# Reading substitutions in a minibinder against a thioesterase

The surface covered on 4-hydroxybenzoyl-CoA thioesterase from Gammaproteobacteria includes an exposed strand near the N-terminus, the neighboring sheet, a helix and several charged loop residues. A 93-residue minibinder pairs its second strand with the exposed target strand, sets its first helix against the sheet and lays its second along the target helix.

Target sequence: MALPLLTQSVLPTWVDYNGHMNDAAYALLFSHGVEALMVHIGLDDHGRHAHGCTIYTLETHLCYLQQVLEGAQVRCEVVLLEADAKRLHVFFNLIDDREETVLATSEQMLMGIDTRTDRPAAFAQEIMARIERLPKAAHGNWPEQAGRRIGFRHRK

Starting binder: MEYRNFLLVVKDKDGEPENIPLLNLTKEDALKQVKKYAKYYKGSDATLDLYSLPDISSENSDDGISSILKGASSDSEEWYKKNGKLEYSLKVD

Computed backbone of the complex, before any changes:
């Protein structure tokens, strides 16, 4: 079961002349998803200051599955794929909130960063405890788009 | 019909509040979201509070959404109670 992070109607400034959400707007929505995730695990403004820790996005892989129109209500959800002391491998879905269809996905590698040194560092124990409560996809139940690379797909 | 930003605050008896931003929705659609989450929390003895939030910047601004996300987490009750307006409250059995 995935964690809902936010629900948003598609803004007029996010669509092209056909009324379809442009590819950059999907990425922006997922960036807001990352921000909401940080808040959920305790890395809001106060938490970043108190722990001396933030998160940088190191890698993002996006899949665009369906078009979406201005005014559609979309929900961003996250599931944890794997984590260690300083890294989060997370998977975001953007979902049409009314139809419950997946519109796009974002697979991300996130890194804990010590704000004083600007270098990779382990998450504080309190933050790690909240990360451990995130819904996690068991191995073998990872979303179809997870672990993909860009290229021609060869079927057997 | 006015599009606004809302915060859904879910409190159960044993946990920290969960704050869920509901962005650029009409009040009618935000209330539908409350009913949807009420089904999800059925049996948890939770309270679902819907706050409308102030228009901090231009309604289509990236900065406005980021400010709401940051404000929703500053203190479980301080920011949105000071700056928002409670629109609806529902207790789930």
């Amino acid at each position: 079961m995935a964690l809902p992070l936010l629900t948003q109607s598609v803004l007029p400034t996010w669509v092209d002349y056909n009324g379809h959400m442009n590819d950059a707007a999907y990425a922006l929505l997922f960036s807001h998803g990352v921000e909401a995730l940080m808040v959920h695990i305790g890395l809001d403004d106060h938490g970043r200051h108190a722990h001396g820790c933030t998160i940088y996005t190191l890698e993002t892989h996006l899949c665009y599955l369906q078009q979406v129109l201005e005014g559609a209500q979309v929900r961003c959800e996250v599931v944890l794929l794997e984590a260690d002391a300083k890294r989060l491998h997370v998977f975001f879905n953007l979902i049409d909130d009314r139809e419950e269809t997946v519109l796009a996905t974002s697979e991300q590698m996130l890194m804990g960063i010590d704000t004083r040194t600007d270098r990779p560092a382990a998450f504080a124990q309190e933050i790690m405890a909240r990360i451990e409560r995130l819904p996690k996809a068991a191995h073998g139940n990872w979303p179809e788009q997870a672990g993909r690379r860009i290229g021609f797909r060869h079927r057997k | 019909m006015e599009y606004r930003n809302f915060l859904l605050v879910v409190k159960d008896k044993d946990g920290e509040p969960e704050n869920i931003p509901l962005l650029n929705l009409t009040k009618e659609d935000a209330l539908k979201q409350v009913k949807k989450y009420a089904k999800y929390y059925k049996g948890s003895d939770a309270t679902l509070d819907l706050y409308s939030l102030p228009d901090i910047s231009s309604e289509n601004s990236d900065d406005g959404i980021s400010s709401i996300l940051k404000g929703a987490s500053s203190d479980s009750e301080e920011w949105y109670k000071k700056n928002g307006k409670l629109e609806y409250s529902l207790k789930v059995d």

All structures here are computed, so every effect on binding is a prediction rather than a measurement. Each candidate makes substitutions in the baseline, the best binder so far, and is compared with it. Residues belong to the binder unless identified as the target's.

## 1. E18K + P21I

E18K + P21I comes out behind in the prediction. In the baseline's second strand, E18 hydrogen-bonds to target H40, while P21 rests on target L6 and pairs its backbone with target T7. The candidate cannot be placed reliably, so its contacts are unknown and either substitution could be responsible.

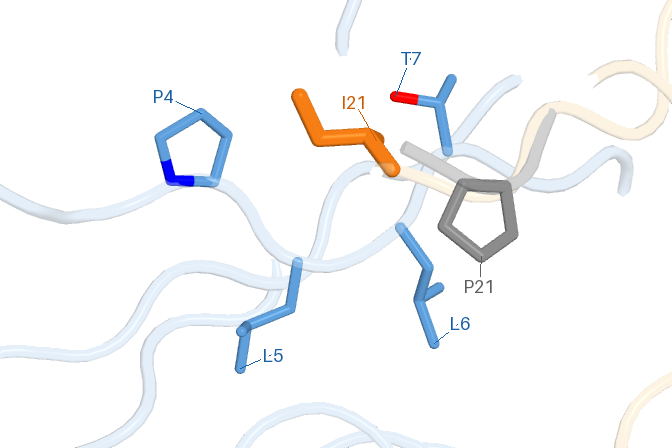
P21I beside target P4, L5, L6 and T7, with the old side chain gray, the new one orange and target residues blue. Here and below, any dashes link polar atoms that lie close in one sampled model; the description keeps to bonds found in a majority of the models.

## 2. N60Y + S73T

N60Y + S73T is predicted to be neutral. Loop position 60 makes no lasting target contact in either form. In the second helix, T73 gives up serine's hydrogen bond to target D44 but lies against target V39 and D44, possibly an even trade. The baseline stays.

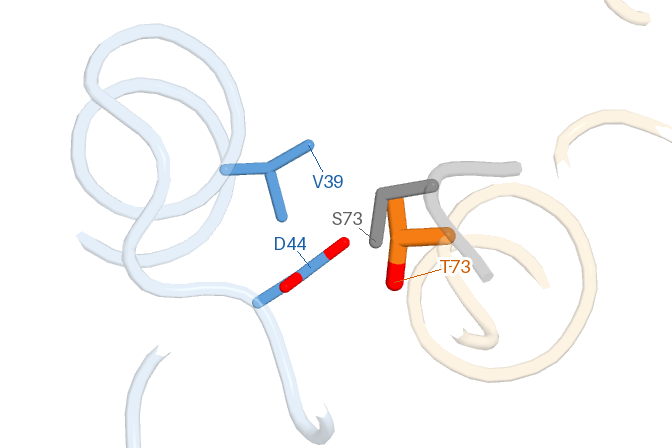
S73T with target V39 and D44.

## 3. L23Q + S73G

L23Q + S73G is expected to hurt. L23 normally pairs its backbone with target T7 and S9 and leans on target Q8, while S73 hydrogen-bonds to target D44. No dependable binding arrangement emerges. Both a polar strand residue and a helix-loosening glycine are plausible causes.

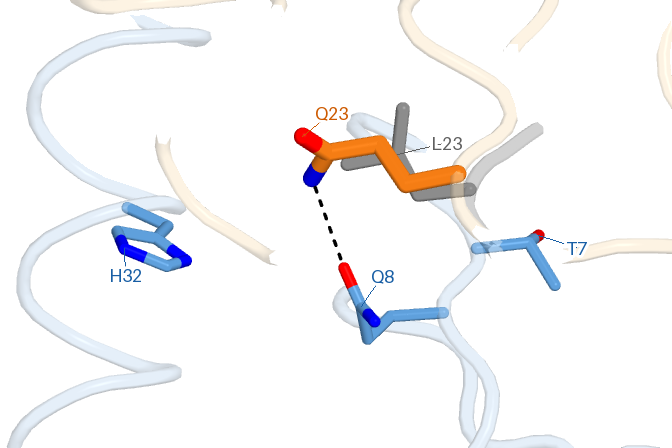
L23Q with target T7, Q8 and H32.

## 4. E59D + D62E

E59D + D62E leaves the prediction essentially unchanged and is not kept. Both loop substitutions preserve charge. Position 59 remains without a steady partner, and E62 touches target L28 as D62 does.

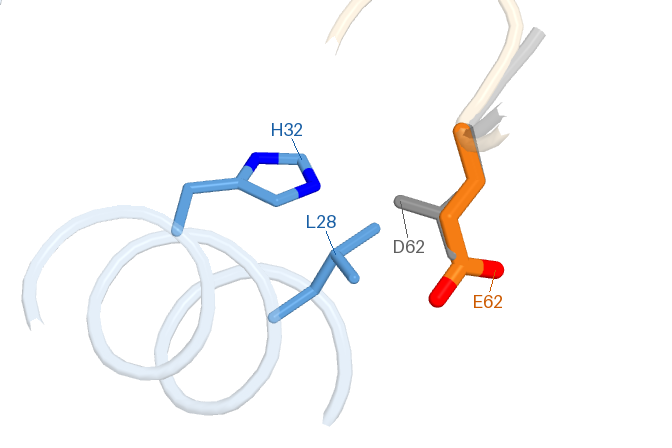
D62E with target L28 and H32.

## 5. D29V + Y37I

D29V + Y37I is predicted to be deleterious. In the first helix, D29 hydrogen-bonds to target Q73 and forms a salt bridge with target R98, while Y37 lies against target P4. The candidate's placement is uncertain. Valine cannot make those polar interactions, but its effect is not separated from that of losing the tyrosine.

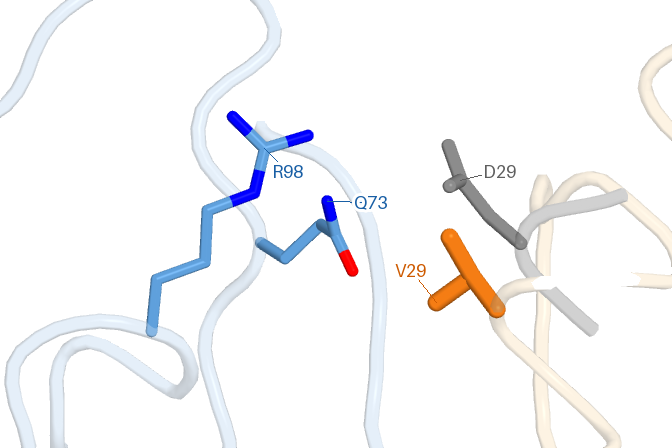
D29V with target Q73 and R98.

## 6. L23H

L23H alone comes out far behind in the prediction. Leucine's backbone bonds to target T7 and S9 and its contact with target Q8 give way to an unreliable model. Histidine has the same backbone groups, which suggests that a nonpolar side chain helps support the strand pairing.

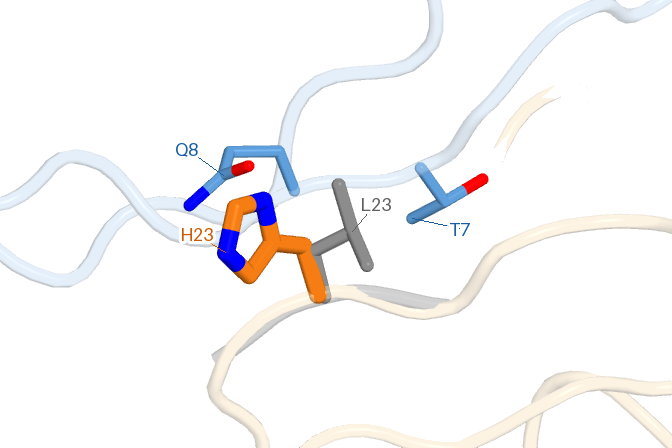
L23H laid onto the earlier design's pose, with target T7 and Q8.

## 7. L22I + K70Y

L22I + K70Y is expected to help and becomes the baseline. Strand position 22 only grazes target T7 in either form. In the second helix, K70 hardly reaches target E35, whereas Y70 rests on target D45 and hydrogen-bonds to it.

Elsewhere, Y37 gains a hydrogen bond to target T7, while S66 and S73 lose theirs to target E35 and D44. The tyrosine makes the more visible change, but neither substitution is tested alone.

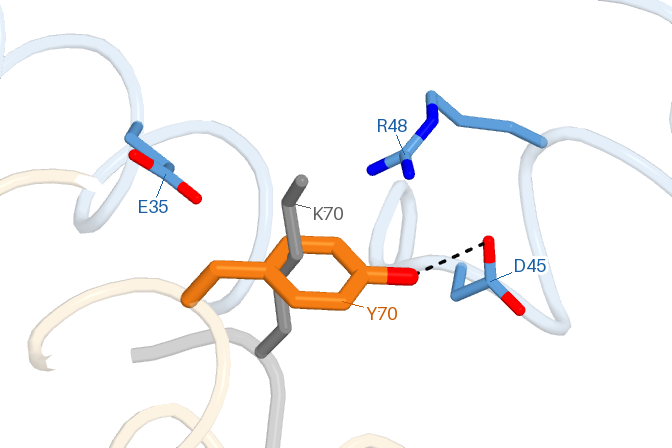
K70Y with target E35, D45 and R48.

## 8. Y37I

Y37I by itself is predicted to be strongly deleterious. Tyrosine covers target P4 and hydrogen-bonds to target T7, while isoleucine merely brushes that proline. This first-helix position appears to need the reach of the ring, its hydroxyl, or both.

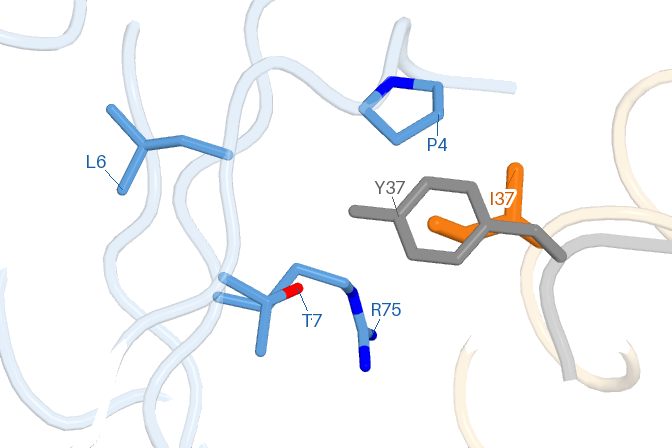
Y37I with target P4, L6, T7 and R75.

## 9. Q33S + I65F

Q33S + I65F comes out ahead in the prediction, and both are carried forward. In the first helix, the shorter S33 loses glutamine's hydrogen bonds to target Q73 and D97. In the second, F65 meets target L6 and H32, where I65 meets target W14 and H32, and L69 gains contact with target V39. Improved nonpolar packing may outweigh the lost bonds, though credit belongs to the pair.

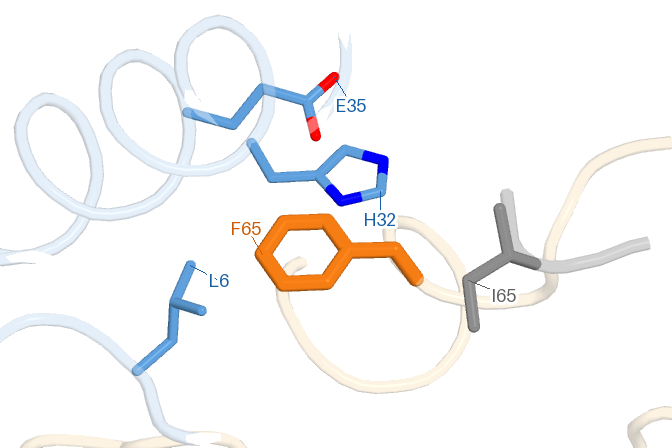
I65F with target L6, H32 and E35, the old binder laid onto the new pose.

## 10. L25I + S66D

L25I + S66D is expected to hurt. On the strand, I25 keeps contact with target Q73 and adds target T7. S66 hydrogen-bonds to target E35 in the current baseline, and D66 instead puts a negative charge beside that acid. Repulsion is a likely, though not isolated, cause.

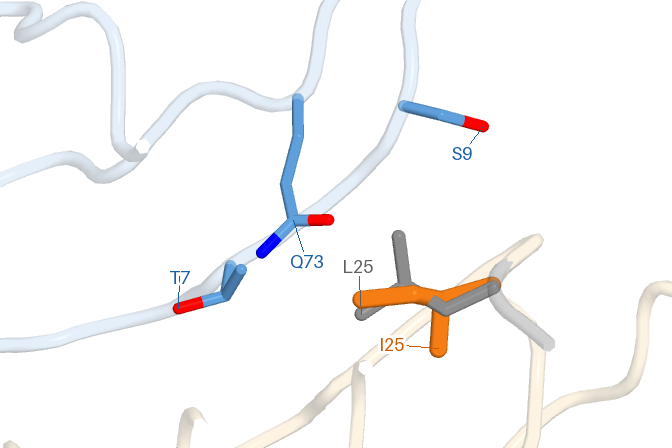
L25I with target T7, S9 and Q73.

## 11. S44K

S44K is predicted to be beneficial and joins the baseline. Neither residue at this loop position holds the target, so direct contacts do not explain the gain. The effect may be indirect: in the first helix, S33 now hydrogen-bonds to target D97, and Y37 and Y40 engage target R75. K36 loses its unfavorable closeness to that arginine, along with a salt bridge to target D97.

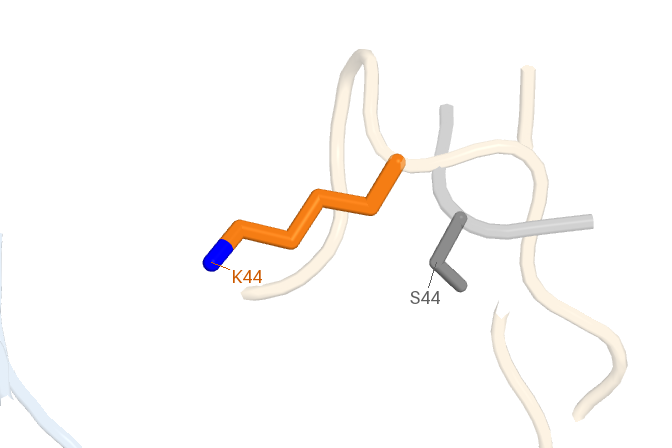
S44K, with no target residue close enough to draw.

## 12. S61T + D75N

S61T + D75N comes out level in the prediction, so the baseline stands. Both loop positions lack stable target contacts before and after, consistent with an added methyl group and a removed charge mattering little here.

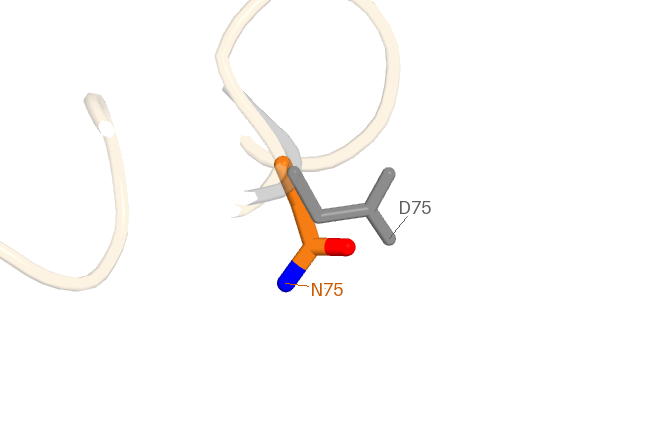
D75N, with no target residue within drawing range.

## 13. S61T + S76D

With S61T + S76D, the candidate falls behind in the prediction. Neither position engages the target in either form, so local contacts offer no explanation. Farther away, S33 loses its bond to target D97 and Y37 its contact with target R75. Since S61T also appears in a neutral pair, suspicion falls on S76D in the third helix.

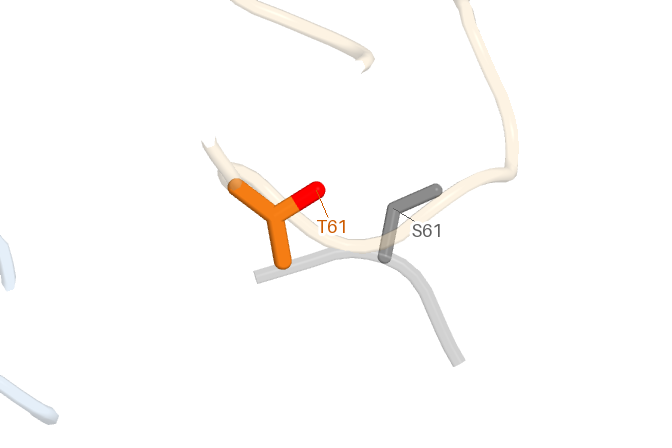
S61T, the old binder laid onto the new pose, with no target residue near enough to show.

## 14. N24L + K36N

N24L + K36N is expected to hurt badly. Strand residue N24 hydrogen-bonds to target S9 and touches target L11, while K36 forms a salt bridge with target E100. The candidate has no trustworthy pose. It removes both a hydrogen-bonding side chain and a complementary charge, and either loss could matter.

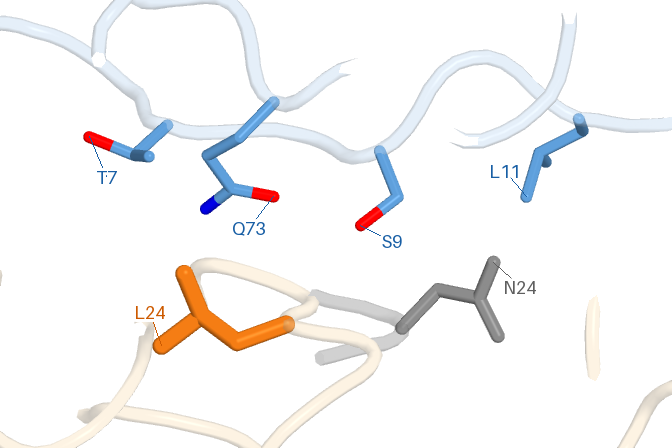
N24L with target T7, S9, L11 and Q73.

## 15. Y41R + L69E

The prediction puts Y41R + L69E far behind. R41 loses tyrosine's contact with target P4. L69 nestles against target E35, A36 and V39, whereas E69 confronts target E35 with a like charge. Lost packing on both helices, together with repulsion, probably explains the drop.

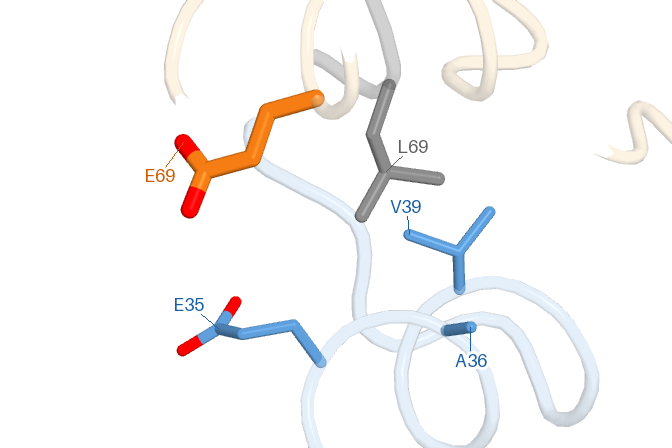
L69E with target E35, A36 and V39.

## 16. L23F + Y37P

L23F + Y37P is predicted to be deleterious. F23 preserves leucine's backbone pairing and its contact with target Q8. P37 still touches target P4 but loses the hydrogen bonds to target L6 and T7 and the contact with target R75. Proline also tends to disrupt helices, making it the likelier cause.

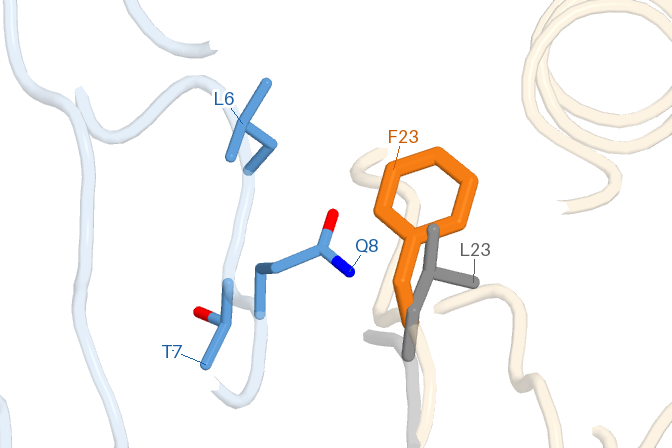
L23F with target L6, T7 and Q8.

## 17. D63H

D63H is expected to make little difference and is not kept. Loop residue D63 hydrogen-bonds to target H32, while H63 finds no steady partner. That bond seems dispensable, perhaps because water can replace it.

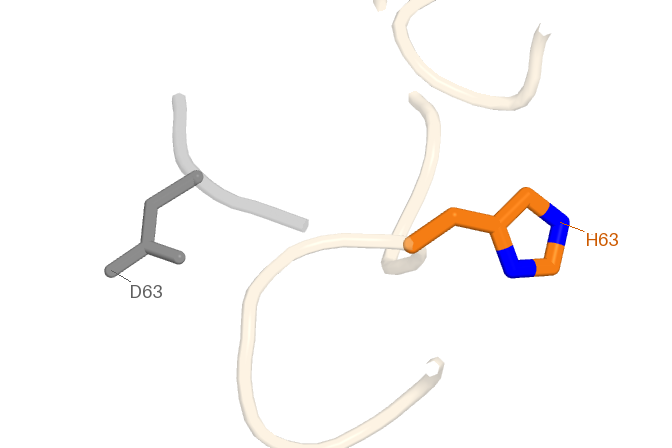
D63H, the old binder laid onto the new pose, with no target residue close enough to draw.

## 18. S73D

S73D comes out behind in the prediction. Serine sits against target D44, and aspartate brings a like charge to the same spot. Threonine is tolerated here in a neutral pair, which points to repulsion more than size.

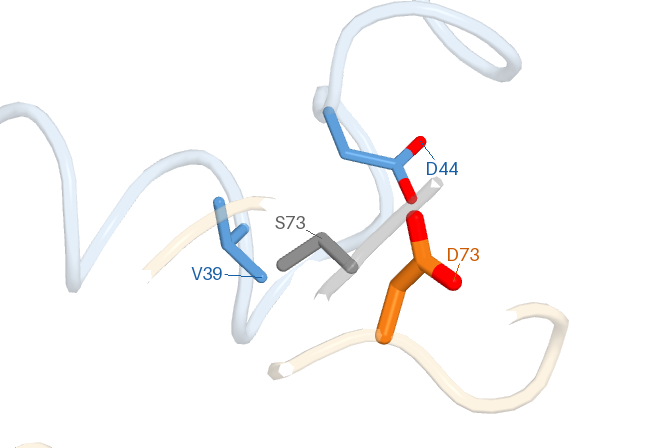
S73D with target V39 and D44.

## What this target wants from a binder

The best design carries L22I + Q33S + S44K + I65F + K70Y. It comes out far ahead of the starting binder in the prediction, with a confidently modeled interface.

Final binder: MEYRNFLLVVKDKDGEPENIPILNLTKEDALKSVKKYAKYYKGKDATLDLYSLPDISSENSDDGFSSILYGASSDSEEWYKKNGKLEYSLKVD

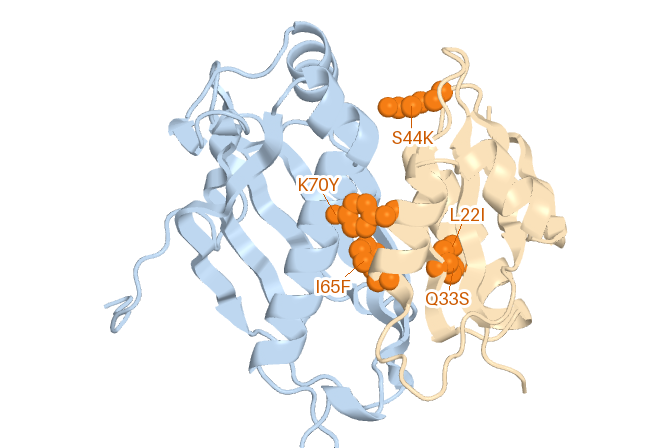
The final complex, with the target pale blue, the binder pale orange and side chains that differ from the start as orange spheres.

The predictions favor a binder strand paired with target T7 and S9. Position 23 keeps that pairing with a nonpolar side chain, leucine or phenylalanine, and N24 adds polar contact with target S9.

On the first helix, they favor tyrosines around target P4 and R75. Y37 has the clearest support and is joined by Y40 and Y41. Complementary charges flank a small polar S33, with D29 facing target R98 and K36 facing target E100, although these positions are tested only in pairs. Lysine at loop position 44 is favored without steady target contact.

On the second helix, they favor hydrophobic F65 and L69 along the target helix from H32 to V39, with hydroxyl-bearing residues beside the target's acids. In the final model, S66 and Y70 hydrogen-bond to target E35, and S73 lies against target D44.

The predictions argue against polar replacements for L23, shorter nonpolar replacements for Y37, and removing N24 and K36 together. They also disfavor candidates with acids at 66, 69 or 73, which face target E35 or D44.